The target was a bacterial bifunctional deaminase-reductase C-terminal domain-containing protein.

Target sequence: MNMVASVDGATAVDGRSGPLGGDADRSLLGILRGLADVVLVGAGTVRAEGYGPPRTPPTPVAERRTARNQAPRPRLAVMSGRLDLDPAAPLFTGGDPSDPPPLVYTTSAARAERLAALAGVAEVVVAHGERVEPTWLLADLHARGAGTVVCEGGPGLNGQLARAGLVDEWCVTVSPRLVGGGAGLLAGPPVTSPLPLRLAHVLAEDGFLFCRWLAG

Starting nanobody, numbered sequentially along the chain: EVQLVESGGGVVQPGGSLRLSCAASGFTFSNYTMEWVRQAPGKGPEWVSSIFIGGSSALYADSVKGRFTISRDNSKNTLYLQMNSLRPEDTALYYCARGAGADDDNDYPEVDYSSQGTLVTVSS

A model of the two together, with the target as the first chain:
């Protein structure tokens, strides 16, 4: 999981995370995406941040991907229970033609018209029932060859993955700002007991902290 | 509390036009996809149109494409439906509905229908 938060724990300013970021944070994002087979993100974050298609990573990262026999770019996977996604968005229309289309995981609650609108620009995967179960989602990604999945949020998707015990690493950037209010790192029902993490390292640059915690 | 109030319905002849409005309150209107849904007498709800958060992209049911135009004014918290070339089959109670918001991470919220709607009758 990769997220940016203010010193007081806010993940957004006016519904966007961009005001919290910086050059070092963007460099770290590129490195983490460079490791990923799939970048997993919730539909709300896609809408708020205006996601585009994944870019080719910088040369050192691209060389490491080739050495690992990975695809040139990670594949984007979006979780959207009702398919409230704009088919004309750059995410769907701006990608490299040699890449597979974005994955969109949805439910039986999605309307046929929205399925049809996205069918030409995405690979839509429909879960049974009204929910995309996190374990099923990750099993499907794994079956498609995703050994490393980087989740970029948002807080609701983070909460679902956390409650299911499915997150191996928590990469949290602390932005040198105070916001007051806004969404935290996790949304939804609270965990039944605090989830223990082990600190792997902390890096500091430009007043930011880049924290990496491991589960269990 | 979320409130959606529709207006602009009425009786019109075939080929006529109407413009529906939906006044929204109780939420940050600009952060939500908005929709129009209609229910003809004796039938279930039928989706008509959606307008995405940016306001420049929209989807339409095949039955209304080229005749209806959805729009929104985020500064007035108002959703619109311009209905042209109306047909008797367009006779229905029209509701606006709130879709997923920018901060609704997984798109699991229920669609909010207004309590009343606005009646459109197309009759010669």
């Amino acid at each position: 999981m990769n997220m940016v938060a203010s010193v007081d724990g806010a993940t957004a300013v006016d519904g966007r995370s961009g005001p919290l970021g910086g050059d070092a944070d963007r460099s770290l994002l590129g490195i983490l995406r460079g490791l990923a087979d799939v970048v997993l993100v919730g539909a709300g974050t896609v809408r708020a941040e205006g996601y585009g298609p994944p870019r080719t990573p910088p040369t050192p990262v691209a060389e490491r991907r080739t050495a690992r026999n990975q695809a040139p770019r990670p594949r984007l996977a979006v979780m959207s229970g009702r398919l409230d996604l704009d088919p004309a968005a750059p995410l769907f229309t701006g990608g490299d033609p040699s890449d597979p289309p974005p994955l969109v995981y949805t439910t039986s609650a999605a309307r046929a018209e929205r399925l049809a609108a996205l069918a030409g620009v995405a690979e839509v995967v429909v879960a049974h029932g009204e929910r995309v179960e996190p374990t099923w989602l990750l099993a499907d990604l794994h079956a498609r060859g995703a050994g490393t999945v980087v989740c970029e949020g948002g807080p609701g998707l983070n909460g679902q993955l956390a409650r299911a015990g499915l997150v191996d690493e928590w990469c949290v950037t602390v932005s040198p700002r105070l916001v007051g209010g806004g969404a935290g790192l996790l949304a939804g029902p609270p965990v039944t007991s605090p989830l223990p993490l082990r600190l792997a390292h902390v890096l500091a640059e430009d007043g930011f902290l880049f924290c990496r915690w491991l589960a269990g | 509390e979320v409130q959606l109030v529709e207006s602009g319905g009425g009786v019109v002849q075939p080929g006529g036009s109407l413009r529906l409005s939906c006044a929204a309150s109780g939420f940050t209107f600009s952060n939500y996809t908005m929709e129009w849904v209609r229910q003809a007498p004796g039938k279930g709800p039928e989706w008509v149109s959606s307008i995405f958060i940016g306001g420049s992209s929209a989807l339409y049911a095949d039955s209304v494409k080229g005749r209806f135009t959805i729009s929104r004014d985020n500064s007035k918290n108002t959703l619109y439906l311009q209905m042209n070339s109306l047909r008797p089959e367009d006779t229905a109670l029209y509701y606006c509905a709130r879709g997923a918001g920018a901060d609704d991470d997984n798109d699991y919220p229920e669609v909010d229908y207004s309590s009343q709607g606005t009646l459109v009758t197309v009759s010669s």

All structures and outcomes described here were computational predictions, untested by experiment.

The first mutant had leucine in place of Phe52 and arginine in place of Glu110. Phe52, in CDR2, had rested against target Leu85, Asp86 and Pro87, while Glu110 had grazed target Arg82. Predicted binding was far weaker than for the starting design. No reliable binding arrangement emerged, so contacts could not explain the loss.

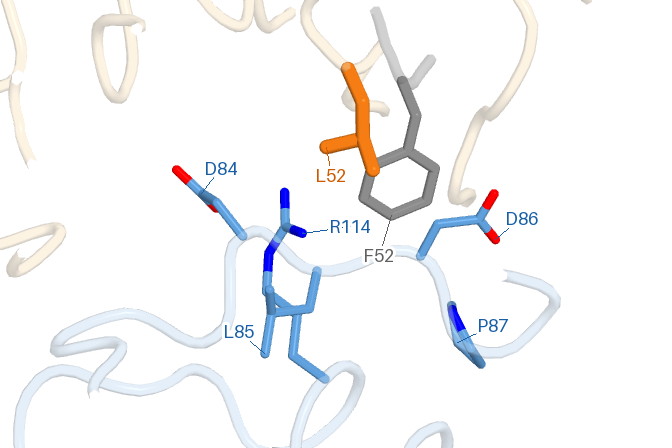
Leucine (orange) in place of Phe52 (gray), with target Leu85, Asp86, Pro87 and Arg114 (blue). Here and below, any dashes link polar atoms that lie close in one sampled model; the text goes by what most predictions agree on, which may be fewer bonds.

The starting design next received glycine in place of Ala100, aspartate in place of Tyr108 and tyrosine in place of Asp112, all in the binder's long loop. Ala100 had touched target Asp84, Tyr108 had met target Gly81 and Arg131, and Asp112 had lacked a stable partner. This mutant ranked better and became the current lead. Gly100 kept a backbone hydrogen bond to Asp84, Asp108 formed a salt bridge with Arg131 and a backbone bond to target Arg82, and Tyr112 hydrogen-bonded to target Arg111. Charge pairing may have helped, although no replacement was isolated.

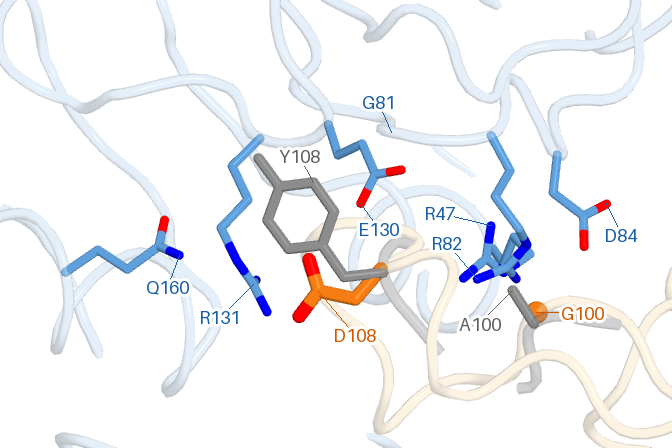
Aspartate in place of Tyr108 and glycine in place of Ala100, with target Arg82, Asp84 and Arg131.

Glycine in place of Thr33, in CDR1, and alanine in place of Gly100 altered two hydrogen-bonding partners of target Asp84. The predicted effect was negative. Ala100 added packing against Asp84, but Gly33 lost contact, suggesting that the added methyl group could not compensate for the missing threonine.

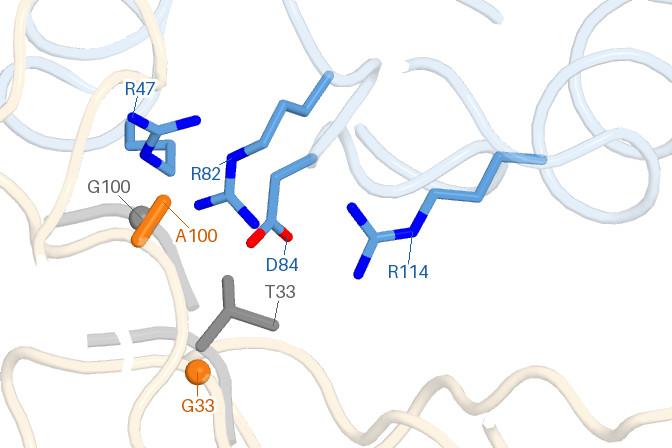
Alanine in place of Gly100 and glycine in place of Thr33, with target Arg82 and Asp84.

Another mutant combined threonine in place of Gly101, tyrosine in place of Asp104 and serine in place of Asp107. All three original residues had contacted target Arg47, both aspartates had paired with target Arg82, and Asp107 had also gripped target Ser80 and its neighbours. It underperformed in silico. The binder shifted: Thr101 kept its backbone bond, but Tyr104 made only glancing contact and Ser107 disengaged. Removing acids beside arginines probably contributed.

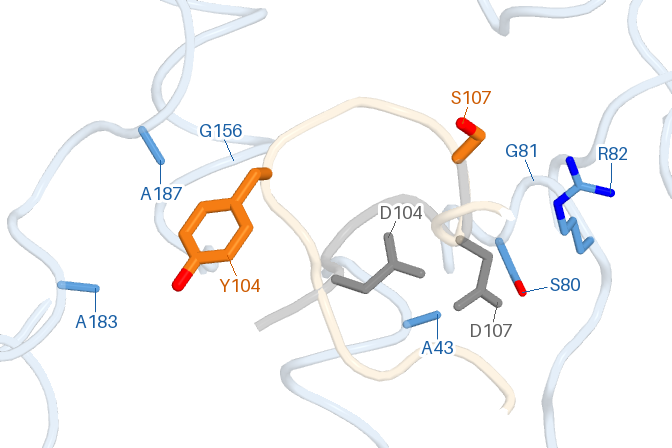
Serine in place of Asp107 and tyrosine in place of Asp104, with target Ser80, Arg82 and Gly156.

Lysine in place of Gly101 came with isoleucine in place of Ala102. The Gly101 backbone had bonded to target Arg47, and Ala102 had brushed target Gly15, Gly44 and Ala48. The pair ranked worse. Lys101 retained the bond, while Ile102 only skimmed Arg47. A positive charge near arginine, or excess bulk, may have been unfavourable.

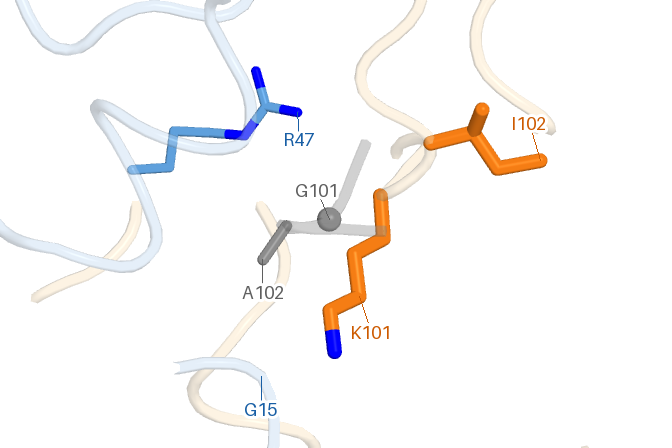
Isoleucine in place of Ala102 and lysine in place of Gly101, with target Gly15 and Arg47 (old binder overlaid on the new pose).

Lysine in place of Ser57, in CDR2, accompanied tryptophan in place of Asp108. Ser57 had hydrogen-bonded to target Asp86, and Asp108 had paired with target Arg131. Predicted binding was weaker. Lys57 scarcely reached Asp86, whereas Trp108 lay against target Met79, Gly81, Arg131 and Val132. The added packing apparently did not offset the lost polar interactions.

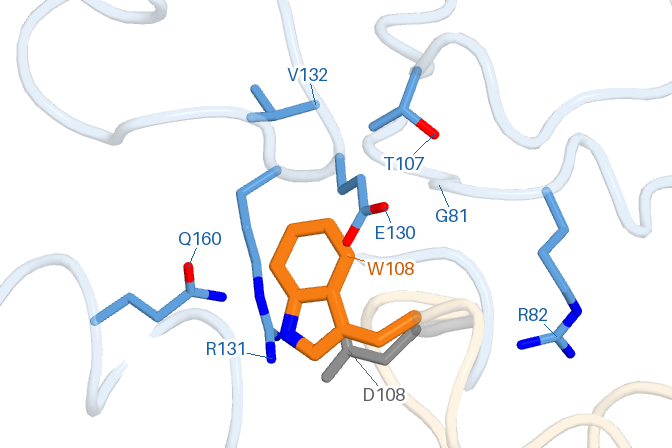
Tryptophan in place of Asp108, with target Gly81, Arg131 and Val132.

Histidine in place of Phe52 changed the ring that lay against target Leu85, Asp86, Pro87 and Arg114. This single replacement underperformed in silico. His52 hydrogen-bonded to the Leu85 backbone but lost Pro87 and Arg114, suggesting that this patch preferred a larger, nonpolar ring.

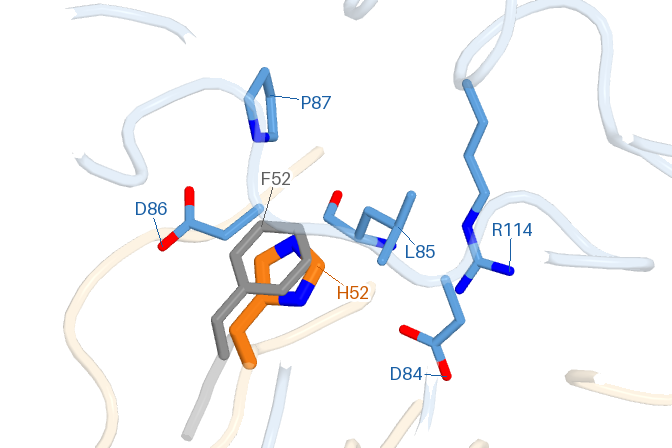
Histidine in place of Phe52, with target Leu85, Asp86, Pro87 and Arg114.

The next mutant had phenylalanine in place of Ser50, a CDR2 residue hydrogen-bonded to target Arg114, and tryptophan in place of Asp107, which had bridged target Arg47 and Arg82. It ranked far worse, and the binder could not be placed reliably. Large rings may have fitted these polar sites poorly, but their separate effects were unresolved.

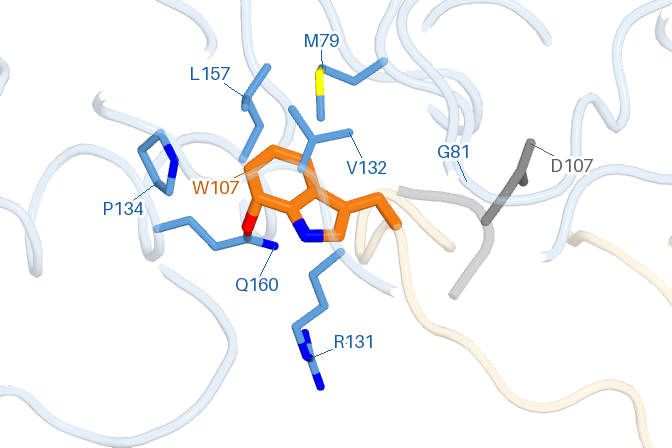
Tryptophan in place of Asp107, with target Met79, Gly81 and Arg131.

Leucine in place of Ile53, in CDR2, was paired with aspartate in place of Tyr112. Ile53 had leaned on target Arg47, and Tyr112 had bonded to target Arg111. Predicted binding was essentially unchanged, and the current lead was retained. Leu53 preserved the packing, as expected of a similar side chain. Asp112 made no lasting contact, hinting that the tyrosine's bond was dispensable.

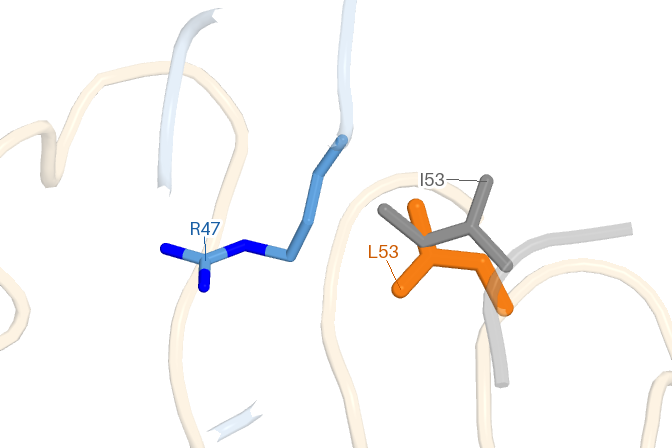
Leucine in place of Ile53, with target Arg47.

Valine in place of Ala102 and aspartate in place of Val111 followed. Ala102 had lightly touched target Gly15, Gly44 and Ala48, and Val111 had grazed target Arg82. The mutant outperformed the current lead in silico, and both replacements were carried forward. Val102 settled against Gly15 and Ala48, while Asp111 remained peripheral. Valine may have filled a small space, which the larger isoleucine had not done, though an acid near Arg82 could also have helped.

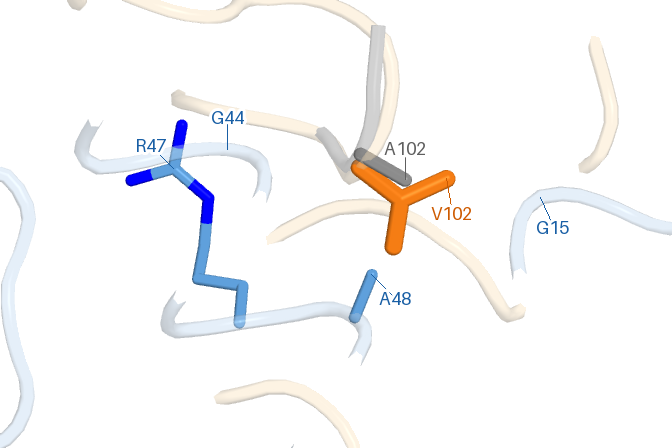
Valine in place of Ala102, with target Gly15, Gly44, Arg47 and Ala48.

Arginine in place of Gly99 changed a residue in marginal contact with target Arg82 and Asp84. The predicted effect was strongly negative. Arg99 sat near target Arg111, and binder Asp104 and Glu110 lost their salt bridges. Repulsion between like charges probably disturbed the loop.

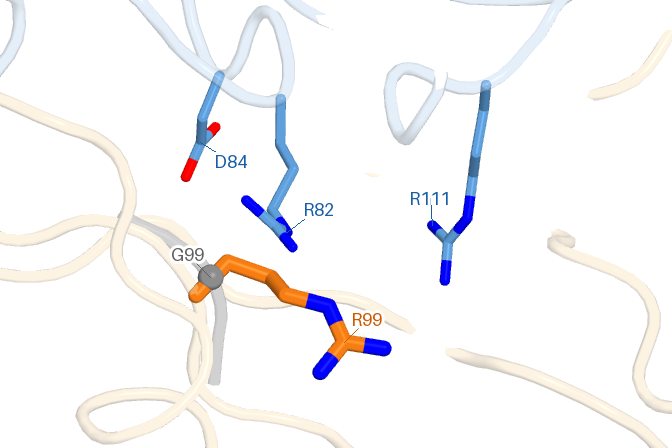
Arginine in place of Gly99, with target Arg82, Asp84 and Arg111.

Threonine in place of Asp105 was combined with glycine in place of Asp108 and aspartate in place of Tyr112. Asp105 had bonded to the target backbone at Ala43, Gly44, Gly154, Gly156 and Leu157. The other two had contacted target Arg82, with Tyr112 also reaching Arg111. Predicted binding was much weaker. Thr105 and Asp112 had no persistent partners, and Gly108 hardly met Arg82. Loss of the Asp105 network was a plausible cause, but was not tested alone.

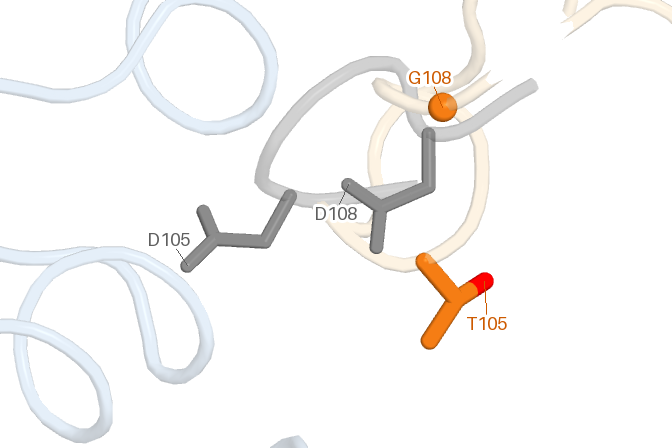
Threonine in place of Asp105 and glycine in place of Asp108 (old binder overlaid on the new pose).

Arginine in place of Phe52 came with tyrosine in place of Asp111. Phe52 had covered target Leu85 to Pro87 and Arg114, while Asp111 had brushed target Arg82. This combination ranked far worse. Neither new residue held the target, and binder Thr33, Ser50 and Ser57 lost hydrogen bonds. Exchanging the ring for a positive charge near Arg114 probably loosened this whole region.

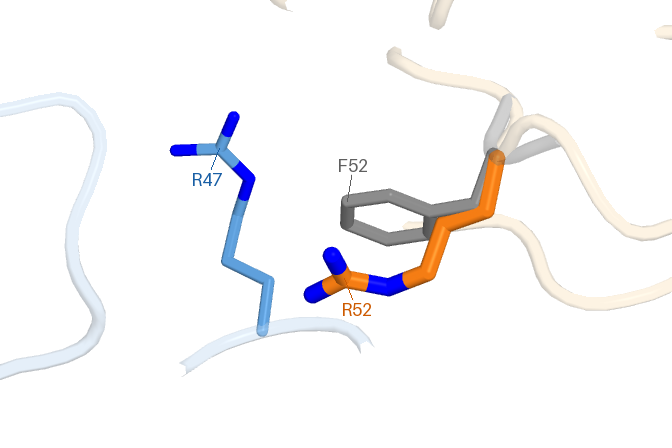
Arginine in place of Phe52, with target Arg47 (old binder overlaid on the new pose).

Tyrosine in place of Leu59 altered a CDR2 residue that rested on target Pro87. The predicted effect was positive, making this mutant the current lead. Tyr59 kept that packing and added a hydrogen bond to target Asp86. A ring bearing a hydroxyl seemingly suited both neighbours, outweighing losses elsewhere, including the bond from binder Thr33 to target Asp84.

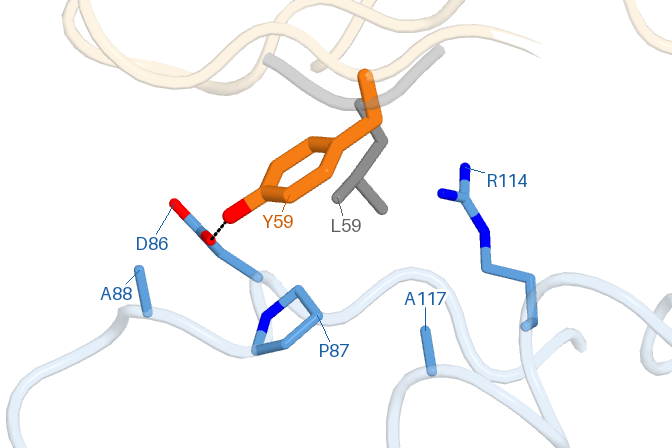
Tyrosine in place of Leu59, with target Asp86, Pro87 and Arg114.

Histidine in place of Thr33 accompanied tyrosine in place of Asp107. Thr33 had touched target Asp84, and Asp107 had engaged target Arg47, Ser80 to Arg82 and Asp84. The mutant underperformed by a wide margin in silico. His33 hydrogen-bonded to Asp84, but Tyr107 merely lay against target Arg131. The lost aspartate network was the likelier cause, consistent with earlier mutants at position 107.

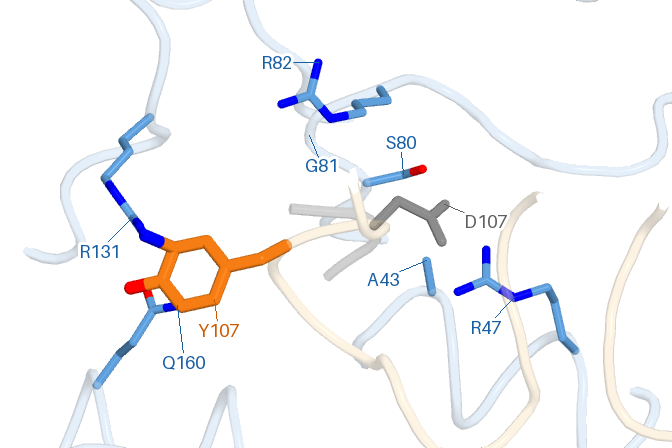
Tyrosine in place of Asp107, with target Arg47, Ser80, Arg82 and Arg131.

Isoleucine in place of Tyr59 changed the side chain spanning target Asp86 and Pro87. Predicted binding was weaker. Ile59 packed against target Pro87 and Arg114 but offered no hydrogen bond to Asp86, supporting a role for the tyrosine hydroxyl.

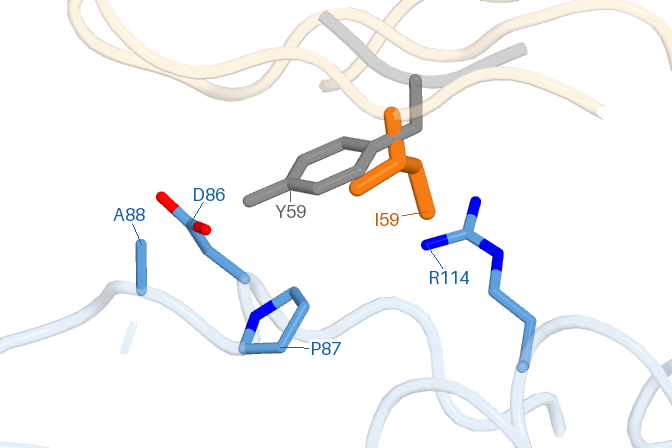
Isoleucine in place of Tyr59, with target Asp86, Pro87 and Arg114.

Methionine in place of Glu110 altered a salt-bridge partner of target Arg131. It ranked worse. The neutral Met110 only grazed Arg131, suggesting that the charge pair had been useful.

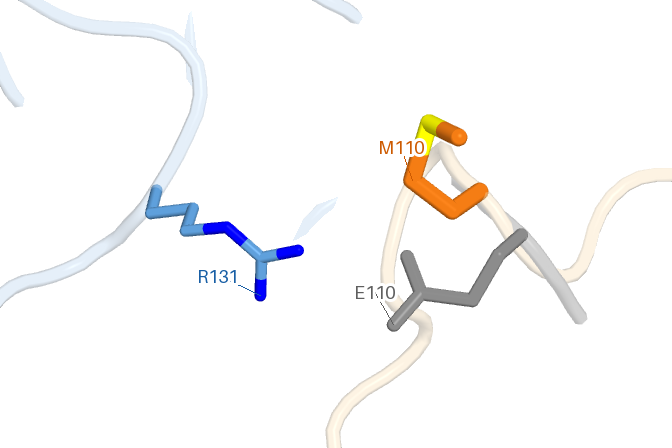
Methionine in place of Glu110, with target Arg131.

Arginine in place of Tyr59 was joined by glutamine in place of Asp108 and asparagine in place of Pro109. On the target, Tyr59 had contacted Asp86 and Pro87, Asp108 had bonded to Arg82 and Arg131, and Pro109 had skimmed Arg82, Ala109 and Glu130. The predicted effect was negative. Arg59 kept Pro87 but lost Asp86 and approached target Arg111 and Arg114. Gln108 retained only the backbone bond to Arg82, and Asn109 stayed marginal. Poorer charge matching was the likely explanation.

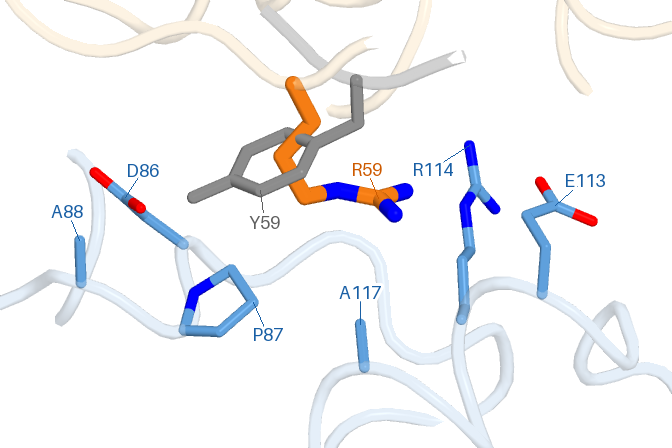
Arginine in place of Tyr59, with target Asp86, Pro87, Arg114 and Ala117.

The best design overall carried Tyr59, Gly100, Val102, Asp108, Asp111 and Tyr112 as its replacements. It ranked far better than the starting nanobody, and its interface was predicted with moderate confidence.

Final sequence: EVQLVESGGGVVQPGGSLRLSCAASGFTFSNYTMEWVRQAPGKGPEWVSSIFIGGSSAYYADSVKGRFTISRDNSKNTLYLQMNSLRPEDTALYYCARGGGVDDDNDDPEDYYSSQGTLVTVSS

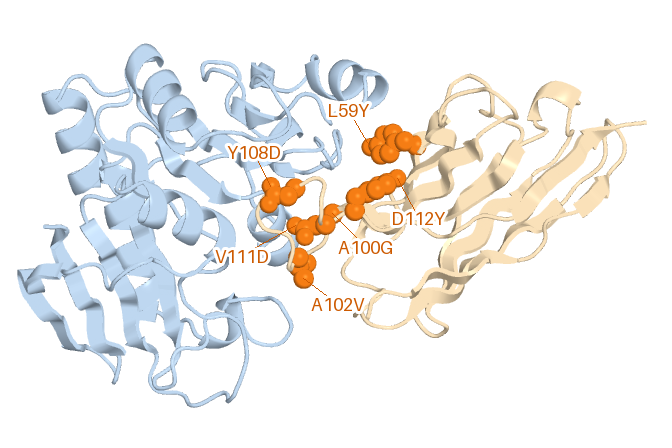
The final complex, with the target pale blue, the binder pale orange and side chains differing from the start as orange spheres.

The predictions favoured an acidic binder loop facing the target's arginines: Asp107 against Arg47 and Arg82, and Asp108 and Glu110 against Arg131. Binder Asp105 may also be worth retaining, although its early contacts were not evident in the final model. Compact residues suited binder positions 99 to 102, with three glycines followed by valine.

Around target Asp84 to Pro87, the favoured binder offered a nonpolar ring at Phe52, a hydrogen-bonding ring at Tyr59, and small polar side chains at Thr33 and Ser57. Binder Ser50 bonded to target Arg114, while binder Glu35 and Trp47, never varied, engaged the region around target Arg111. The predictions disfavoured mutants that removed the paired acids, replaced Phe52, or put positive charge near the target's arginines, and extra packing did not reliably compensate for a lost salt bridge or hydrogen bond.